The target is cytidylate kinase from Candidatus Lokiarchaeota archaeon.

Target sequence: MNLVITIAGAHGTGKTTIGKKLSEHFGLQYNSAGQIFRKMAQEQDMTCSEFNEYACDNPEIDKDIDNRTKNLAKTGNVVLDGTLSAWLTHDISTINILFTTPLEIRIERIAERDKLDLDKAKEETLEREQLEKNRFKELYNINITDYSIYDIIINTHTFDINSIMNILITAIEEIKDNNDSNNK

Starting nanobody, numbered sequentially along the chain: QVQLQESGGGLEQPGGSLRLSCATSGVPFSSLNMGWYRQAPGKQRELVATFISGDEVEYADFVEGRFTISRDNAKNTVYLQMNGLRPEDTAVYYCHARFLRLATGLITHYWGQGTQVTVSS

All structures and effects on binding described here are computed predictions, not laboratory measurements.

## Design 1: F99Y

F99Y leaves predicted binding essentially unchanged, so the starting nanobody remains the running best. In CDR3, either ring rests against target Cys56 and Arg135. Tyrosine adds a hydrogen bond to Arg135, with no evident benefit.

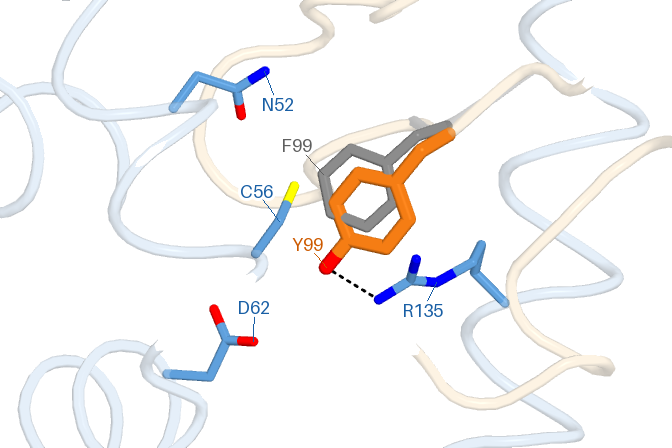
F99Y, with the old side chain gray, the new one orange, and target residues including Cys56 and Arg135 blue. Throughout, dashed lines are the polar contacts of just the one model drawn; a bond that most other predictions lack is treated as absent in the text.

## Design 2: L100V

L100V improves predicted binding and is carried forward. Like leucine, the smaller valine in CDR3 touches target Leu131, Glu132 and Arg135 and hydrogen-bonds to Arg135 through its backbone. These unchanged contacts do not explain the gain.

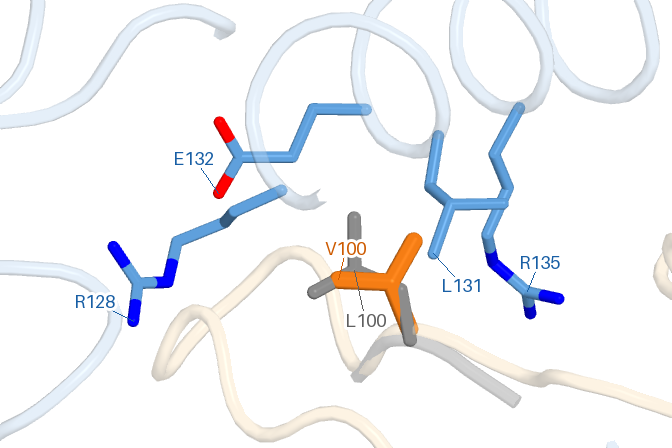
L100V beside target Leu131, Glu132 and Arg135.

## Design 3: S30A, G54P, R98H, G105L

With S30A, G54P, R98H and G105L, the nanobody is far less likely to bind, by the model, and no reliable complex emerges. In the running best, binder Arg98 forms a salt bridge with target Glu127, while the other three positions only graze the target. Losing that charge or replacing flexible glycines could be responsible.

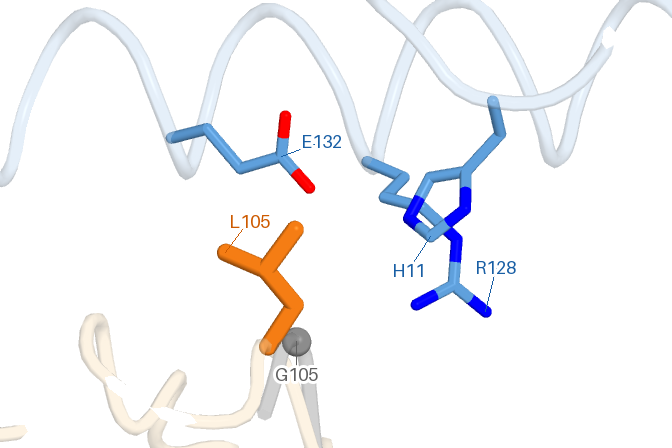
G105L near target His11, Arg128 and Glu132.

## Design 4: S53Y, R98L, F99L, L106Q

The modelled interaction gets much weaker with S53Y, R98L, F99L and L106Q. In CDR2, Tyr53 lacks serine's hydrogen bonds to target Gln130 and Asn134, and in CDR3, Leu98 cannot pair with target Glu127. Binder Leu99 keeps its neighbours, while Gln106 leaves target Asn52. The lost polar contacts are a plausible cause.

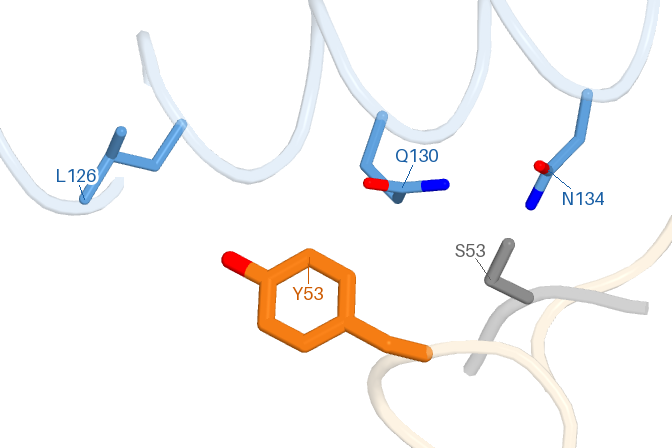
S53Y with target Leu126, Gln130 and Asn134.

## Design 5: N33Y, G54R

N33Y and G54R are predicted to strengthen binding, and both join the running best. In CDR1, Asn33 reaches only target Leu131. The larger tyrosine also lies against Arg135 and Glu138, hydrogen-bonding to Glu138 and the Arg135 backbone. In CDR2, Arg54 replaces a barely engaged glycine, touching target Glu138 and making a backbone hydrogen bond to it. Either mutation may contribute.

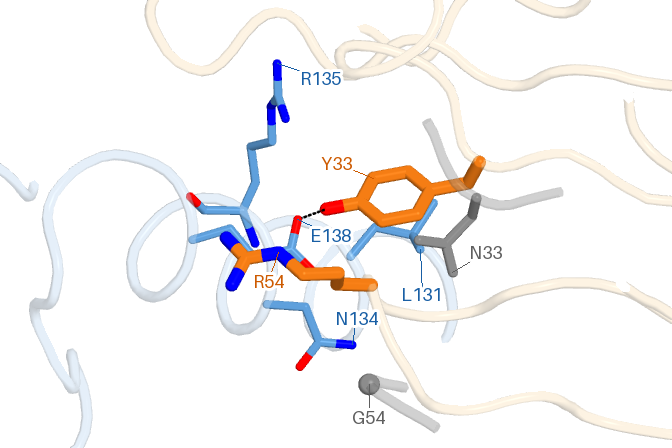
N33Y and G54R beside target Leu131, Asn134, Arg135 and Glu138.

## Design 6: Y33N, S53G, F99K, L106I

Predicted binding is greatly reduced by Y33N, S53G, F99K and L106I. Binder Asn33 retains only target Leu131, and Gly53 gives up its contact with target Asn134. Lys99 leaves target Cys56 and puts a positive charge near Arg135, probably causing repulsion. Closer contact between binder Ile106 and target Asn52 does not compensate.

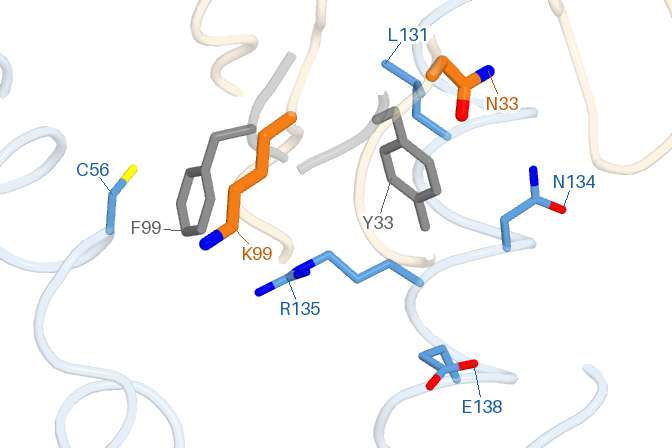
Y33N and F99K among target Cys56, Leu131, Arg135 and Glu138.

## Design 7: R98F, F99E

R98F with F99E makes binding far less likely, by the model, which finds no dependable placement for the nanobody. Phenylalanine cannot reproduce the salt bridge from binder Arg98 to target Glu127, and glutamate may be a poor substitute for a ring against target Cys56.

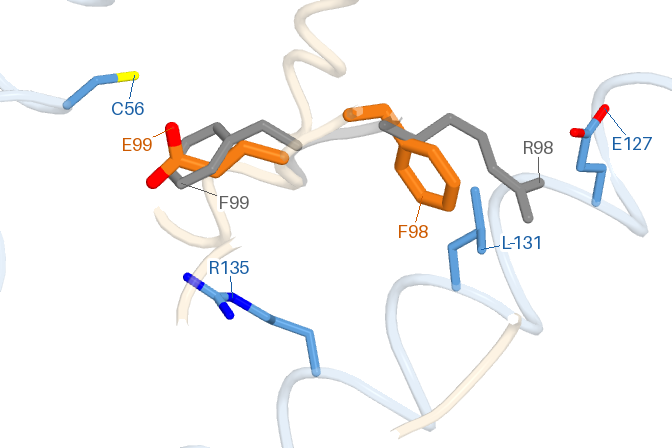
R98F and F99E with target Cys56, Glu127, Leu131 and Arg135.

## Design 8: S30Y, Y33F, R54K, L106M

Together, S30Y, Y33F, R54K and L106M weaken the modelled interaction. Binder position 30 loses its backbone hydrogen bond to target Arg135, and Phe33 lacks tyrosine's bonds to Arg135 and Glu138. These losses seem to outweigh a salt bridge from Lys54 to target Glu138 and the contact of Met106 with target Asn52.

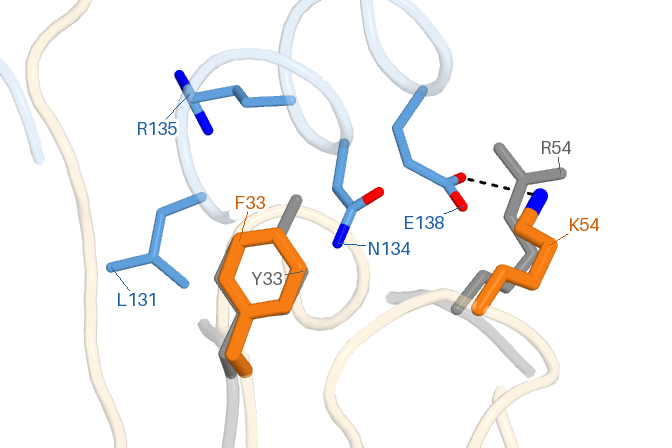
Y33F and R54K near target Leu131, Asn134, Arg135 and Glu138.

## Design 9: V27T, G105T

V27T and G105T reduce predicted binding. In CDR1, Thr27 stays against target Cys56 and adds a hydrogen bond to its backbone. In CDR3, Thr105 meets target Glu132, which glycine only brushes. Contacts are gained, so they offer no clear reason for the decline.

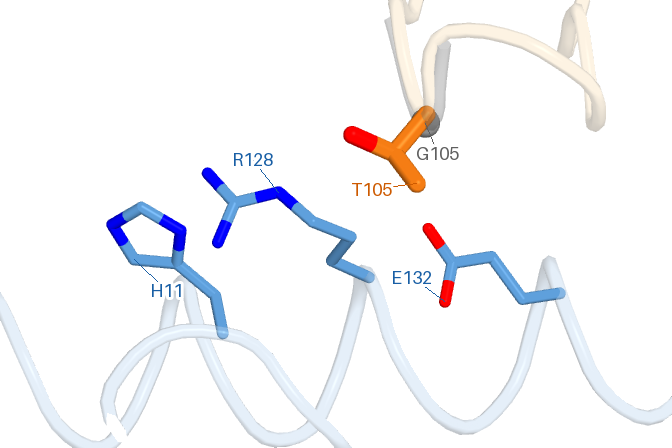
G105T beside target His11, Arg128 and Glu132.

## Design 10: L102F, A103L

L102F and A103L are predicted to weaken binding severely, leaving no trustworthy complex. In the running best, Leu102 fits against target Glu132, Arg135 and Phe136, while Ala103 touches target Ala33 and shares a backbone hydrogen bond with Gly34. Enlarging both CDR3 residues may overfill this site.

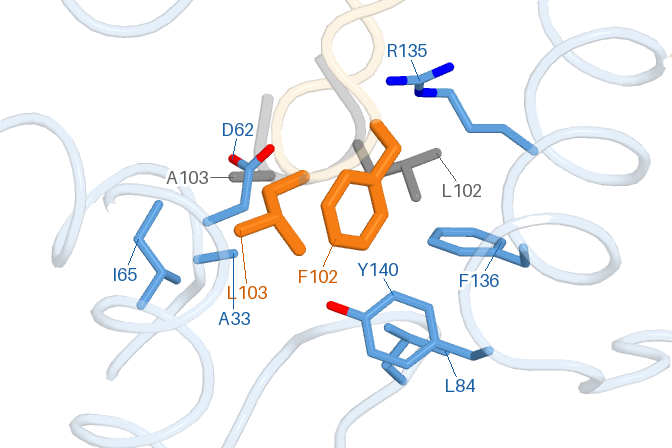
L102F and A103L among target Ala33, Ile65, Phe136 and Tyr140.

## Design 11: G26D, S31A, R101Y, Y110R

The modelled interaction gets weaker with G26D, S31A, R101Y and Y110R. Binder Tyr101 still touches target Phe37, but trades arginine's salt bridge with Asp62 for a hydrogen bond and loses the bond to Asn52. Binder Ala31 drops serine's bond to target Arg135, while Arg110 gains salt bridges with target Glu53 and Asp57. The nanobody also shifts, obscuring individual effects.

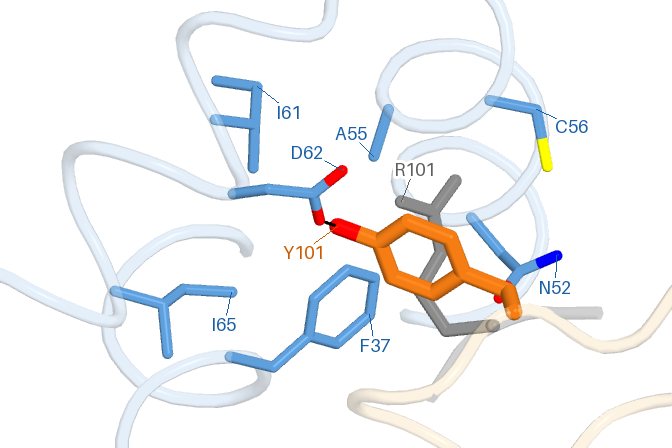
R101Y with target Phe37, Asn52, Cys56 and Asp62.

## Design 12: L102I

L102I alone greatly reduces predicted binding. Isoleucine keeps target Arg135 and Phe136 but exchanges Glu132 for Leu84 and Tyr140, and binder Ala103 loses its backbone bond to target Gly34. The two side chains are equal in size, so branching nearer the backbone probably disturbs how the loop sits.

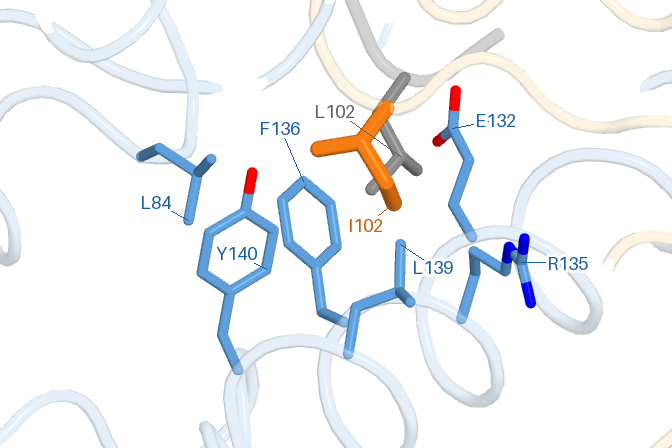
L102I among target Leu84, Glu132, Phe136 and Tyr140.

## Design 13: R98F, R101I

A nanobody carrying R98F and R101I is much less likely to bind, by the model, and its position is uncertain. The two CDR3 arginines otherwise pair with target Glu127 and Asp62, respectively. Hydrophobic replacements can form neither salt bridge, which likely accounts for the loss.

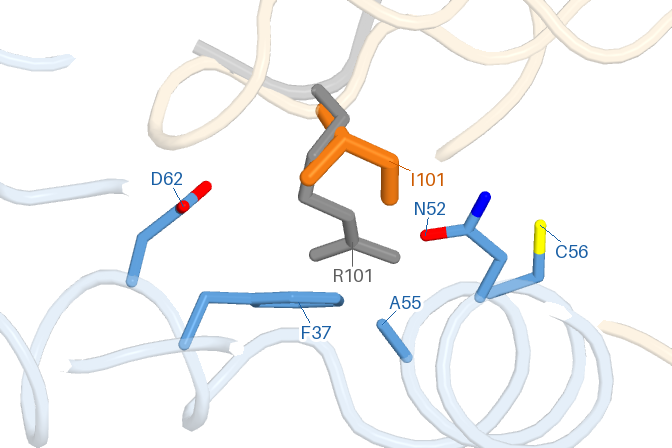
R101I near target Phe37, Asn52 and Asp62.

## Design 14: I52V, S53T, F99Y, A103N

Combining I52V, S53T, F99Y and A103N sharply reduces predicted binding and yields no reliable structure. F99Y is neutral in Design 1, so suspicion falls on the CDR2 changes beside target Gln130 and Asn134, or on the larger Asn103 beside target Ala33.

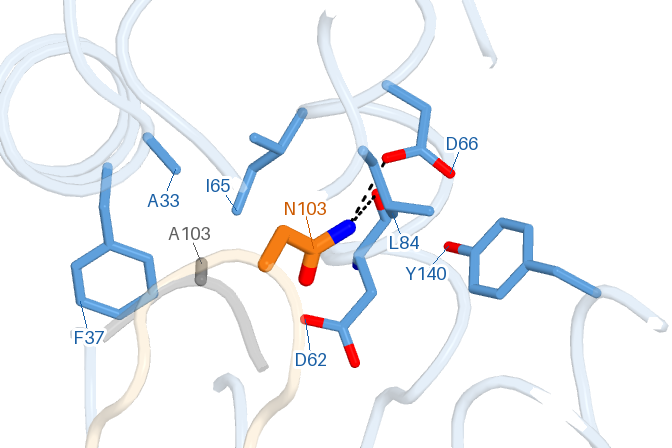
A103N with target Ala33, Phe37, Asp62 and Ile65.

## Design 15: A103K, Y110F

A103K and Y110F make the modelled interaction far weaker. Binder Lys103 gains a salt bridge to target Asp66 and hydrogen bonds to Tyr140 and the Asp62 backbone, but loses alanine's backbone bond to Gly34. Binder position 110 has little contact either way, suggesting that the long lysine unseats the loop.

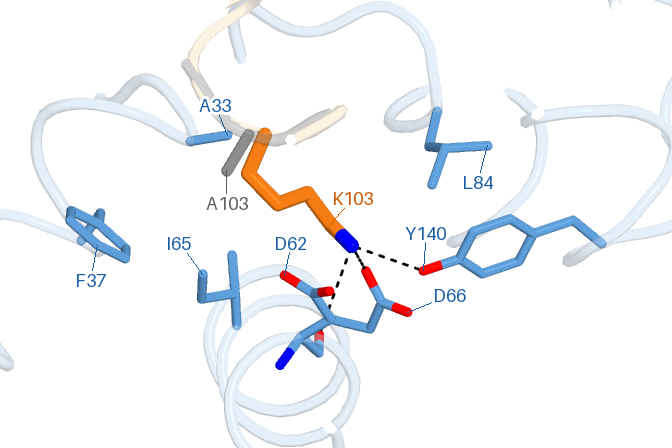
A103K among target Ala33, Asp62, Asp66 and Tyr140.

## Design 16: S30T, F99Y, G105S, L106Q

Predicted binding is improved by S30T, F99Y, G105S and L106Q, and all four enter the running best. Binder Ser105 hydrogen-bonds to target His11 and Glu132, which glycine scarcely reaches. Tyr99 stays on target Cys56, Thr30 loses the backbone bond to target Arg135, and Gln106 makes no lasting contact. The small serine's new bonds may explain the gain, but no design isolates them.

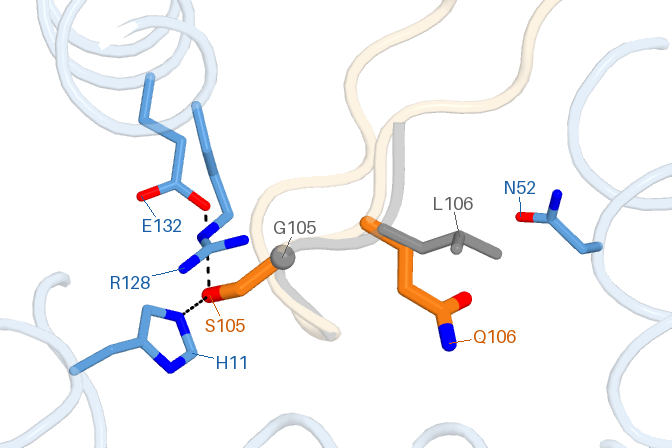
G105S and L106Q with target His11, Asn52, Arg128 and Glu132.

## Design 17: S31E, R101H, L102Q, A103K

S31E, R101H, L102Q and A103K are predicted to weaken binding greatly. Binder His101 loses arginine's hold on target Phe37, Asn52 and Asp62, and Lys103 again lacks the bond to target Gly34. A salt bridge from binder Glu31 to target Arg135 and hydrogen bonds from Gln102 to target Asp66 and Tyr140 fail to compensate.

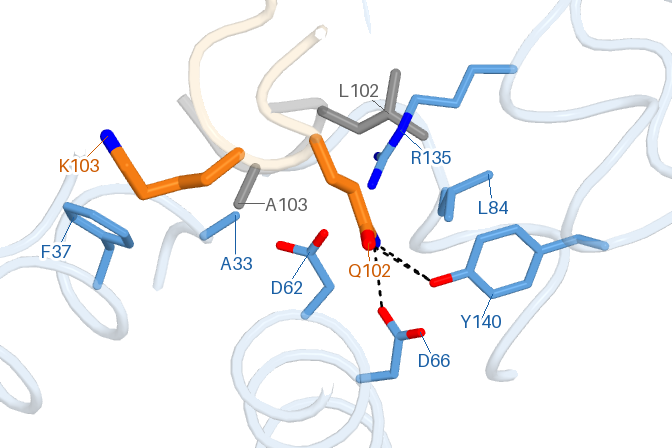
L102Q and A103K near target Ala33, Phe37, Asp66 and Tyr140.

## Design 18: Y33F

With Y33F, predicted binding is reduced. The binder's ring keeps target Leu131 and meets Asn134, but no longer lies against Arg135 and Glu138 or hydrogen-bonds to Glu138. Only a hydroxyl is removed, so that group probably anchors the ring along this helix.

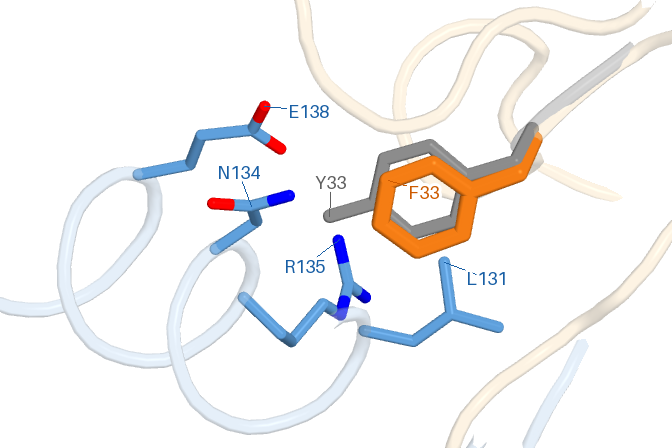
Y33F beside target Leu131, Asn134, Arg135 and Glu138.

## What the target wants

Design 16 is the overall best, with predicted binding greatly improved over the start. It carries S30T, N33Y, G54R, F99Y, L100V, G105S and L106Q.

Final sequence: QVQLQESGGGLEQPGGSLRLSCATSGVPFTSLYMGWYRQAPGKQRELVATFISRDEVEYADFVEGRFTISRDNAKNTVYLQMNGLRPEDTAVYYCHARYVRLATSQITHYWGQGTQVTVSS

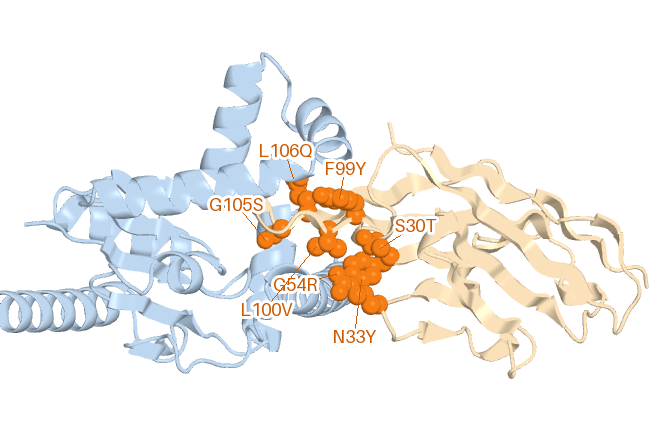
The final complex, with the target pale blue, the binder pale orange and side chains that differ from the start as orange spheres.

The predictions favor an interface carried by CDR3, with Arg98 and Arg101 pairing with target Glu127 and Asp62. They favor a compact valine at binder position 100, leucine at 102 against target Phe136, and a small alanine at 103 that preserves the backbone bond to target Gly34. Outside this loop, Tyr33 offers a ring to target Leu131 and a hydroxyl to Glu138. Binder Ser105, by target His11 and Glu132, and Arg54, by target Glu138, are supported only in combination with other mutations. Binder position 99 accepts phenylalanine or tyrosine.

The predictions disfavor isoleucine at binder position 102 and loss of the Tyr33 hydroxyl. On the evidence of combined mutations, they also disfavor replacing either CDR3 arginine or enlarging Ala103, even when new salt bridges form.